Target, thiamine diphosphokinase from Desulfobacterales (possibly a single domain of it): MRSIIFANGQMRILPSSIKPIEKNDIIIAADGGLRFCRKFNIIPNLIVGDLDSIDQTQLSEMEDKGVEIIKHPVRKDETDLELSLKVALDKGVSEIIILGALGARWDMTFSNALILAADYLKNMHVRLIDDYQEIICIKNNKKFFLKNHAGFMLSILPISGIAEGITMRGMEYELVNENLPMGSTRGLSNVIIDNDAFIQVNRGKLLVIINTKN

Starting binder, a nanobody numbered sequentially rather than by an antibody scheme: DVQLVESGGGLVQPGGSLRLSCAASGRTSDILNTGWFRQAPGKAREFVVAINANGGTRDAVSLEGRFTISRDNAKNTVYLQINSLRPEDTAVYYCASNVEYSSLSISDEEFYEYWGQGTLVTVSS

In silico complex, binder last:
């Protein structure tokens, strides 16, 4: 089973890449992410958060449909997305898809992108999908294969100080074992050329952002 | 590199059960996911089930839960338990694994870098 998490950002469309929603998918609404579930006529399996932004009528309706509600204290050590990710891991899912995580408050948008680098997600297949973008994190001594993505724009962002030994192949602007410091813009706005293109980093963490609207 | 060897295929009667094995060698500590695919005669290869390094699983909904995946880390072996076998389950069954990240779904063939040679399962009519 896979998990699909609706976060409390912005979202206009349900991405075609995740359709159809399967009956054994574990759908989690993180706080006000419930509004996207309702917009797309999806009944979540779980709702996670402090629930202050959710109408009591909606909450009662969800409880009547057997939706599990995980309410956390007002005093927060973790965000609703972070709690939702941990719930998904405890359910033993094979992969995680995060939707609706970008486009609202910049502090939450930036935090939601950086959470992909969390150690508790290592070895998990996690994708953050926006209307036109996909974001993943790649880490030490790993390649990332960009199968059948020729023509899409791609950007990399170093997020762990200096990312060392970056190799980018099958793209308009290739890198061969180069180091990029955090704050570098050198990895922005590349174009994938080959259907077997890849990125590798020897040491450090990179956000990889693929623009899926050509 | 990773090497994968399937075993346990054979001839079975309808309604029977079979357990397939996928033994891994080489870079086994780097394996992120292991999946089972099958190819019936004259048909495209299709996803059956997968397991990740954390023990999370996904199965093809069309197979109605008759296919169960498990792993023995001490033996570097993944198992496919097939229950209530039907004649339409006749196929070559392939084990596949990946060690590197991919932009694809774990249900896609191209997600997987390493493949076994396959083991034939025949369900008599």
């Amino acid at each position: 089973m896979r998990s699909i998490i609706f976060a409390n950002g912005q979202m206009r469309i349900l991405p075609s890449s995740i359709k159809p929603i399967e009956k054994n998918d574990i759908i989690i609404a993180a706080d006000g992410g419930l509004r996207f579930c309702r917009k797309f006529n999806i009944i979540p399996n779980l709702i996670v958060g402090d629930l202050d932004s959710i109408d009591q009528t909606q909450l009662s309706e969800m409880e009547d449909k057997g939706v599990e509600i995980i309410k956390h204290p007002v005093r927060k050590d973790e965000t609703d997305l972070e709690l939702s990710l941990k719930v998904a891991l405890d359910k033993g899912v094979s992969e995680i898809i995060i939707l609706g995580a970008l486009g609202a408050r910049w502090d939450m948008t930036f935090s939601n992108a950086l959470i992909l680098a969390a150690d508790y997600l290592k070895n998990m297949h996690v994708r953050l999908i926006d209307d036109y973008q996909e974001i993943i994190c790649i880490k030490n001594n790993k390649k990332f294969f960009l199968k059948n993505h020729a023509g899409f724009m791609l950007s990399i962002l170093p997020i762990s100080g200096i990312a060392e030994g970056i190799t980018m192949r099958g793209m308009e602007y290739e890198l061969v074992n180069e180091n990029l410091p955090m704050g570098s813009t050198r990895g922005l706005s590349n174009v994938i050329i080959d259907n077997d293109a890849f990125i590798q980093v020897n040491r450090g963490k990179l956000l990889v952002i693929i623009n899926t609207k050509n | 590199d990773v090497q994968l060897v399937e075993s346990g295929g054979g001839l079975v009667q309808p309604g029977g059960s079979l357990r397939l094995s996928c033994a891994a060698s080489g870079r086994t500590s780097d394996i992120l996911n292991t999946g089972w695919f099958r190819q019936a005669p004259g048909k495209a290869r299709e996803f059956v089930v997968a397991i990740n390094a954390n023990g999370g699983t996904r199965d093809a909904v069309s197979l109605e839960g008759r296919f169960t995946i498990s792993r023995d880390n001490a033996k570097n072996t993944v198992y496919l338990q097939i229950n209530s076998l039907r004649p339409e389950d006749t196929a070559v069954y392939y084990c596949a694994s990946n060690v590197e990240y991919s932009s694809l779904s774990i249900s896609d063939e191209e997600f997987y870098e390493y493949w076994g040679q396959g083991t034939l399962v025949t369900v008599s009519s």

The site combines target strands and loops. The binder's CDR3 runs along target residues Lys142 to Phe145, pairing backbone to backbone, and also reaches His125. CDR2 meets the target's N-terminus, Glu22 and Val93 to Glu95, while CDR1 rests on Asn123. No experiment stands behind what follows: structures and binding outcomes alike are predictions. Each mutant is compared with the parent sequence, the best design up to that point.

Is binding lower or higher after V99Y and S102L? Far lower, by prediction. Binder Val99 has a backbone hydrogen bond to target Lys142, whereas tyrosine finds no stable partner. Leucine at 102 only grazes target Phe145, and binder Tyr101 loses its packing against target Ile138. The added bulk may unsettle this stretch of CDR3, and the parent sequence stays.

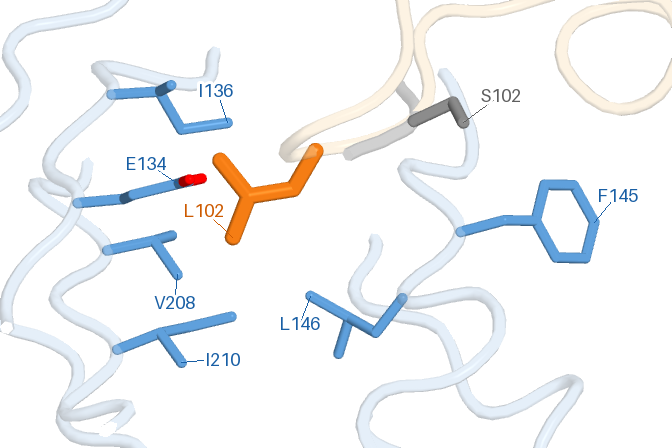
S102L near target Ile136 and Phe145, with the old binder laid onto the new pose, the old side chain gray, the new one orange and target residues blue. In every panel, a dashed line is a polar contact in that particular model; only those that persist from model to model count as bonds in the text.

Do S105N and I106Y, both in CDR3, compromise binding? Yes, predicted binding is weaker, so neither is kept. Asparagine makes only glancing contacts, like the serine before it, and tyrosine lies against target Glu95 as isoleucine does. The pose shifts, however, and although new contacts appear, binder Arg58 and Val61 lose their packing on target Met1 and Glu22.

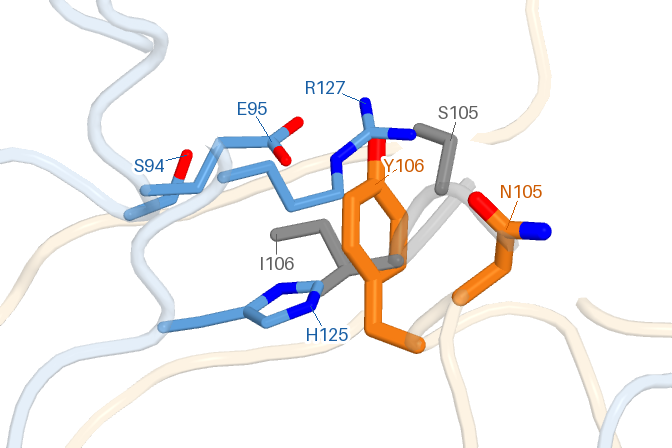
I106Y and S105N beside target Ser94, Glu95, His125 and Arg127.

How do L32Y and E100G look for binding? Promising: modelled binding improves, and this mutant becomes the parent sequence. In CDR1, tyrosine keeps leucine's contact with target Asn123 and adds hydrogen bonds to the backbone of Met124 and His125. Glycine gives up glutamate's contacts with target Lys143 and Phe145, but binder Tyr101 and Ser103 gain hydrogen bonds to target Lys139 and Arg127. Glycine's flexibility may help CDR3 settle, though either mutation could be responsible.

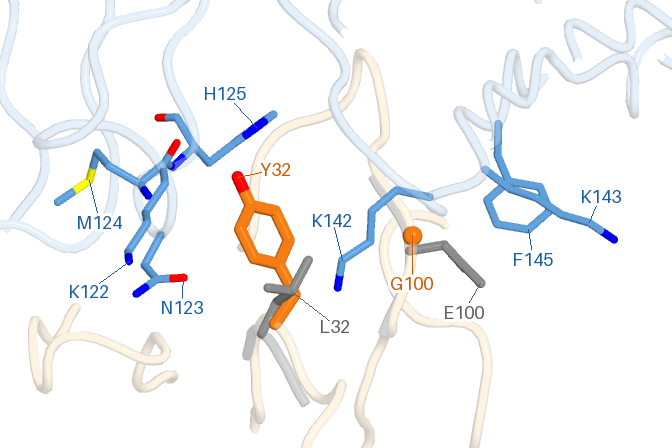
L32Y and E100G with target Asn123, Met124, His125, Lys143 and Phe145.

Would V99I, S103T and L104Y leave the nanobody binding any differently? Yes, it is predicted to bind more strongly, and all three carry forward. Threonine keeps serine's hydrogen bonds and, with its extra methyl group, also packs against target Glu134 and His149. Tyrosine at 104 adds contact with His149 and a hydrogen bond to the backbone of target Lys147, which binder Glu110 and Tyr112 now engage too. Ile99 loses valine's bond to target Lys142, so the gain plausibly comes from the fuller fit around 103 and 104.

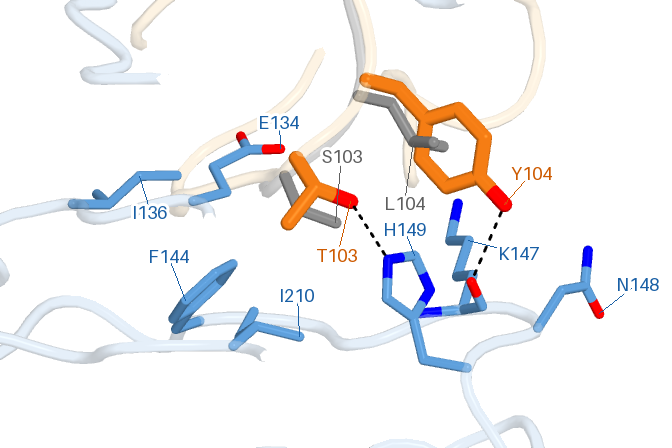
S103T and L104Y among target Glu134, Phe144, Lys147 and His149.

How is the thermodynamic favourability of binding affected by Y32F, S105V and F111H? It falls steeply in the prediction, which yields no reliable pose, and the mutant is dropped. In the parent sequence, Tyr32 hydrogen-bonds to the backbone of target Met124, Ser105 hydrogen-bonds to target Glu95, and Phe111 lies against target His125. The mutations remove both hydroxyls and make that ring more polar, but their effects cannot be separated.

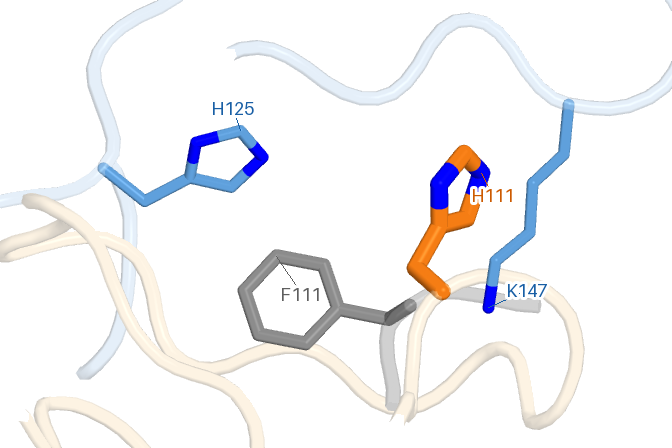
F111H near target His125 and Lys147, with the mutant laid onto the earlier design's pose.

Does binding end up lower or higher with G56H, R58N and S102E? The prediction is far lower, with no trustworthy placement of the binder, so the parent sequence stands. Binder Arg58 forms salt bridges with target Glu22 and Glu95, which neutral asparagine cannot replace. Glutamate at 102 would also bring a charge near hydrophobic target Ile136 and Phe144, and histidine adds bulk where Gly56 skims the target.

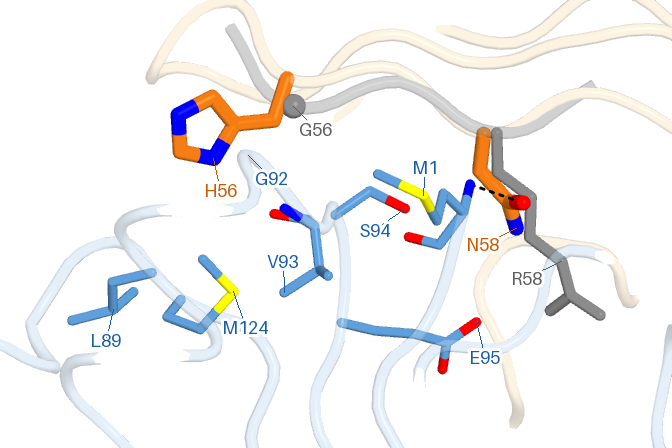
R58N and G56H near target Met1, Gly92, Val93, Ser94 and Glu95.

Is binding compromised by D59T, Y104R and E110W? Yes, severely in the model, and they are discarded. Arginine keeps the backbone bond to target His125 but loses tyrosine's hold on Lys147 and His149, perhaps because a positive charge sits poorly beside lysine. Trp110 has no lasting contact, and the backbone bonds from binder positions 110 and 112 to Lys147 vanish. Thr59 loses only a faint touch on target Asn24.

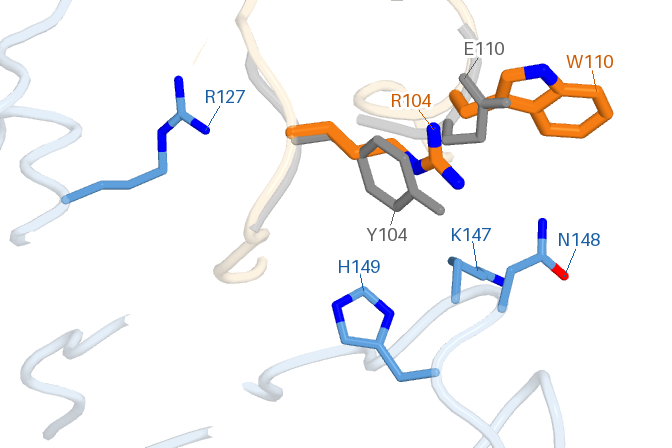
Y104R and E110W beside target Arg127, Lys147, Asn148 and His149.

What is the outlook for binding with D59Y and Y112K? Very poor: predicted binding deteriorates so far that no dependable pose emerges, and neither is retained. Binder Asp59 only brushes target Asn24, and Tyr112 bonds to target Lys147 through its backbone, so lost side-chain contacts do not explain the result. Repulsion between the lysines is one possibility.

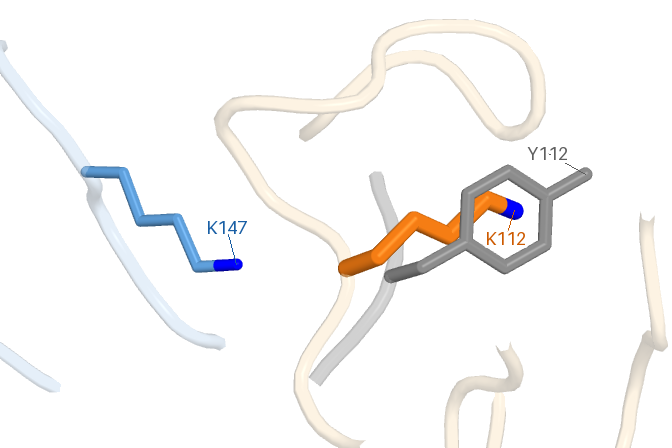
Y112K near target Lys147, with the mutant laid onto the earlier design's pose.

Would the nanobody bind any differently with G56E and Y101I? Yes, more weakly by prediction, so the parent sequence remains. Isoleucine preserves the backbone pairing with target Lys143 and Phe145 but lacks tyrosine's reach, losing the packing on Lys142 and the hydrogen bond to Lys139. Glu56 settles against target Gly92 to Ser94, while binder Asn52 loses its bonds to that loop.

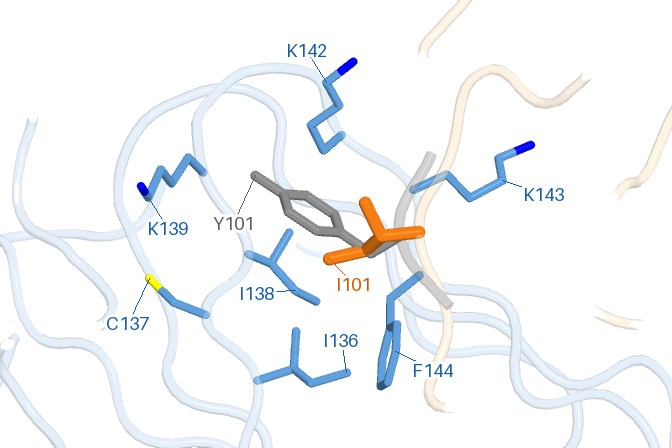
Y101I among target Ile138, Lys139, Lys142 and Phe144.

What do I99V and E113F do to the favourability of binding? Computed favourability goes down, and both are left behind. Valine, like isoleucine, hardly meets the target. Phenylalanine packs against target Phe145, but the faint contact of Glu113 with target Lys147 goes, as does binder Glu110's backbone bond to that lysine. An acidic residue may suit this neighbourhood better.

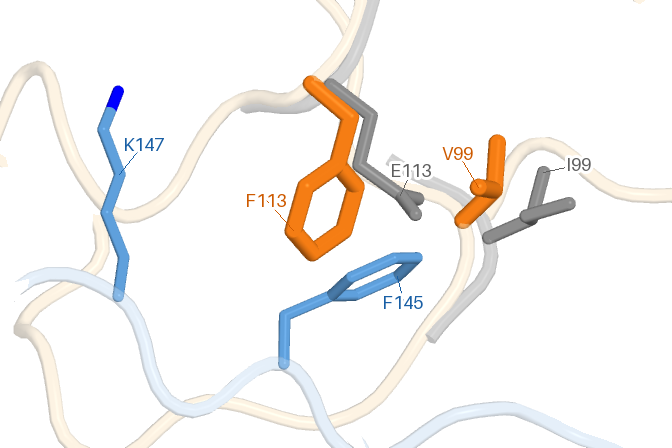
E113F and I99V with target Phe145 and Lys147.

Is binding lower or higher once Y101H and S105L are made? It is predicted to be far lower, with no credible pose, and the mutant is set aside. Histidine is smaller and more polar than the tyrosine lying on target Ile138 and Phe144, and leucine cannot supply serine's hydrogen bond to target Glu95. Either loss could matter.

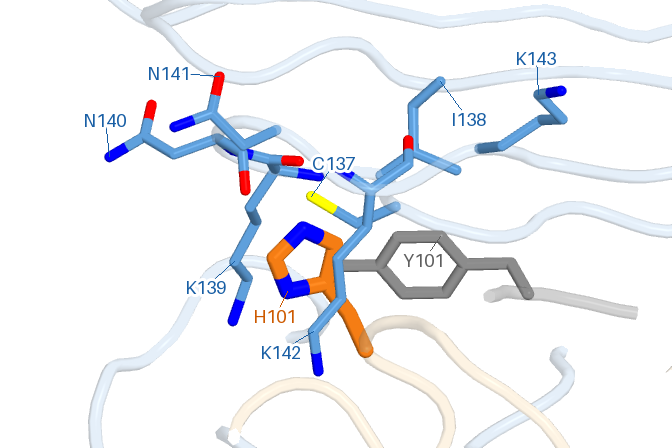
Y101H near target Ile138, Lys139 and Lys142, with the mutant laid onto the earlier design's pose.

Do Y32L and I106V compromise binding? They do not; predicted binding strengthens, giving a new parent sequence. Leucine returns to 32, touching target Asn123 but forfeiting tyrosine's bond to Met124. Valine keeps its packing and backbone bond with target Glu95 while letting go of Ser94. These contacts do not explain the gain, but they show that Tyr32 is dispensable here.

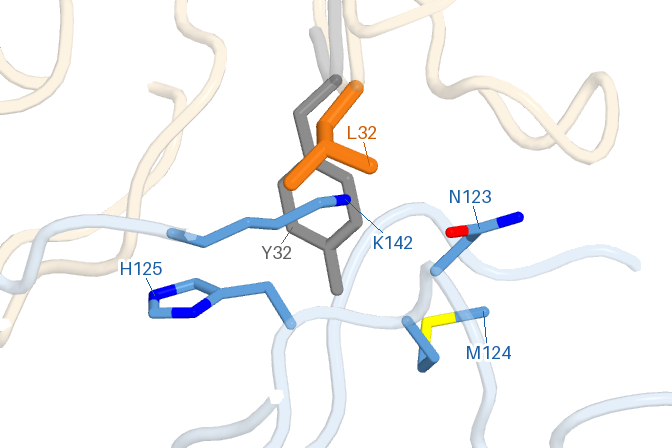
Y32L beside target Asn123, Met124 and His125.

How do N52Q and F111Q look for binding? Very poor: modelled binding drops sharply, the pose is uncertain, and neither is adopted. Binder Asn52 hydrogen-bonds to the backbone of target Val93 and Ser94, which the longer glutamine may overshoot. Glutamine at 111 removes the aromatic ring resting on target His125.

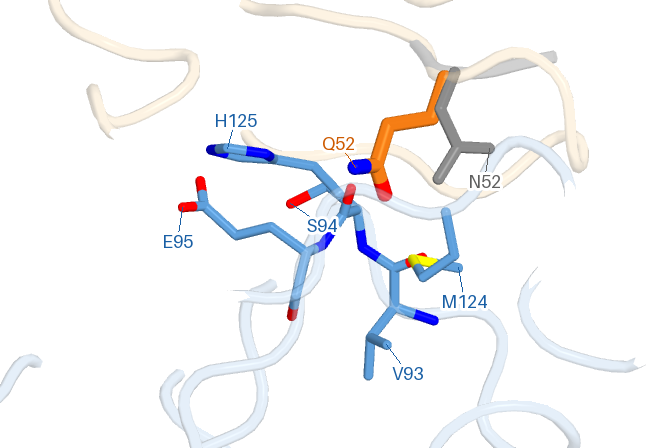
N52Q near target Val93, Ser94 and Glu95, with the mutant laid onto the earlier design's pose.

Would I99L and Y101F make any difference to binding? Essentially none is predicted, and the parent sequence is unchanged. Leucine grazes target Lys142 just as isoleucine does. Phenylalanine loses the hydrogen bond to target Lys139 but keeps tyrosine's packing and adds Ile136, suggesting that the ring matters more than the hydroxyl.

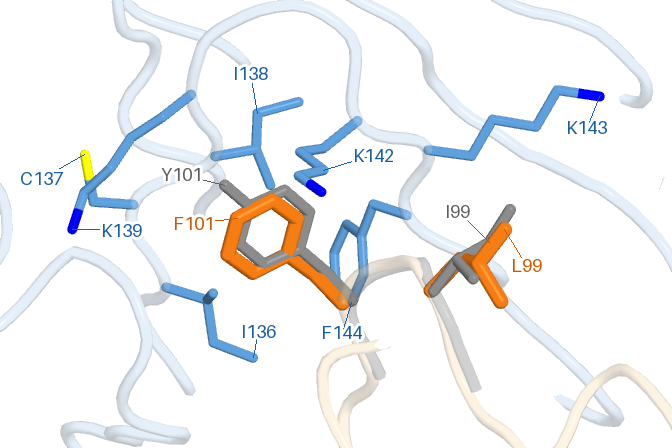
Y101F and I99L with target Ile136, Ile138, Lys142 and Phe144.

How is the favourability of binding affected by L32N and R58W? It goes far down in the calculation, so both are rejected. Asn32 trades packing on target Asn123 for a hydrogen bond to Lys142. Tryptophan still covers target Met1 and Arg2 and removes the like-charge pairing with Arg2, but it forfeits the salt bridges to Glu22 and Glu95. As with R58N, the missing charge is a likely cause.

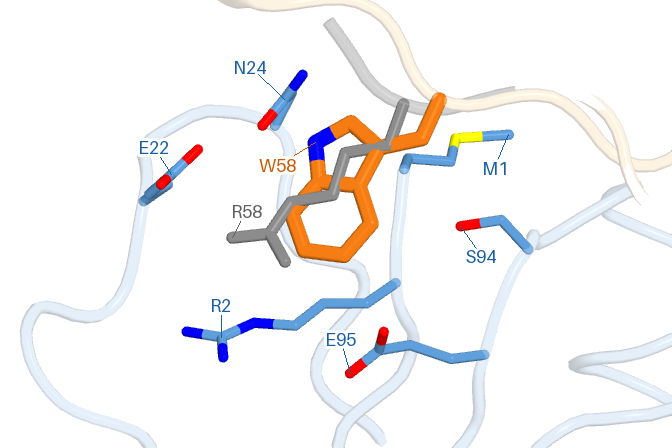
R58W among target Met1, Arg2, Glu22 and Glu95.

Is binding lower or higher after G56N and D59G? Neither; it is predicted to be about the same, and the parent sequence is kept. Asn56 hydrogen-bonds to the backbone of target Val93, but binder Asn52 loses its bonds to that loop and Val106 its bond to target Glu95, so gains and losses may cancel. Gly59 sheds only a marginal contact with target Asn24.

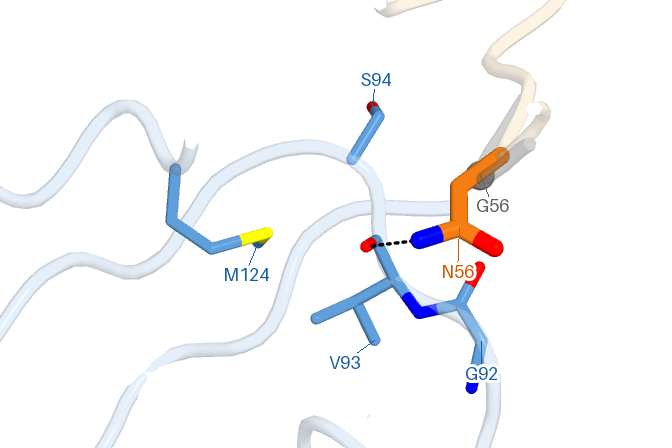
G56N beside target Gly92, Val93 and Ser94.

The best design overall carries V99I, E100G, S103T, L104Y and I106V. It has a confidently modelled interface and is predicted to bind far better than the start.

Its sequence is: DVQLVESGGGLVQPGGSLRLSCAASGRTSDILNTGWFRQAPGKAREFVVAINANGGTRDAVSLEGRFTISRDNAKNTVYLQINSLRPEDTAVYYCASNIGYSTYSVSDEEFYEYWGQGTLVTVSS

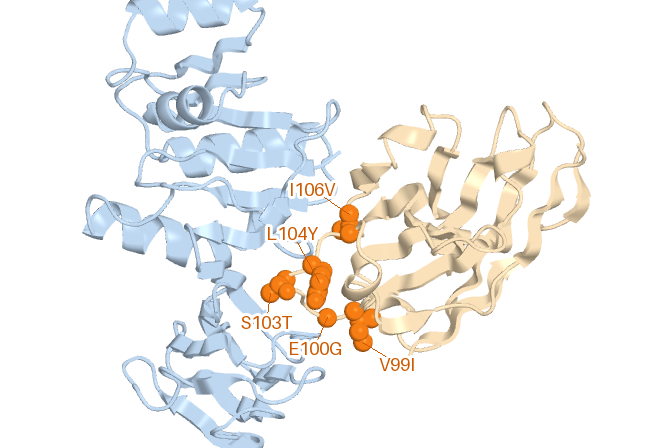
The whole final complex, with the target pale blue, the binder pale orange and side chains that differ from the start as orange spheres.

Because the mutations come in groups, each position's preference is an inference. The predictions favor a CDR3 that pairs with the backbone of target Lys143 and Phe145, with tyrosine or phenylalanine at binder position 101 covering target Ile138 and Phe144. They favor glycine at 100, threonine at 103 and tyrosine at 104, the latter two engaging target His149. Around target Glu95, they favor serine at binder 105, a compact valine at 106 and arginine at 58, which also reaches target Glu22. Binder Asn52 suits the backbone of target Val93 and Ser94, and binder Phe111 suits target His125.

The predictions argue against enlarging binder Ser102 or Ser105, removing the charge at 58, putting polar residues at 111, and placing positive charges near target Lys147. A new contact is not enough by itself to improve predicted binding, especially when an existing hydrogen bond or salt bridge is lost along the way.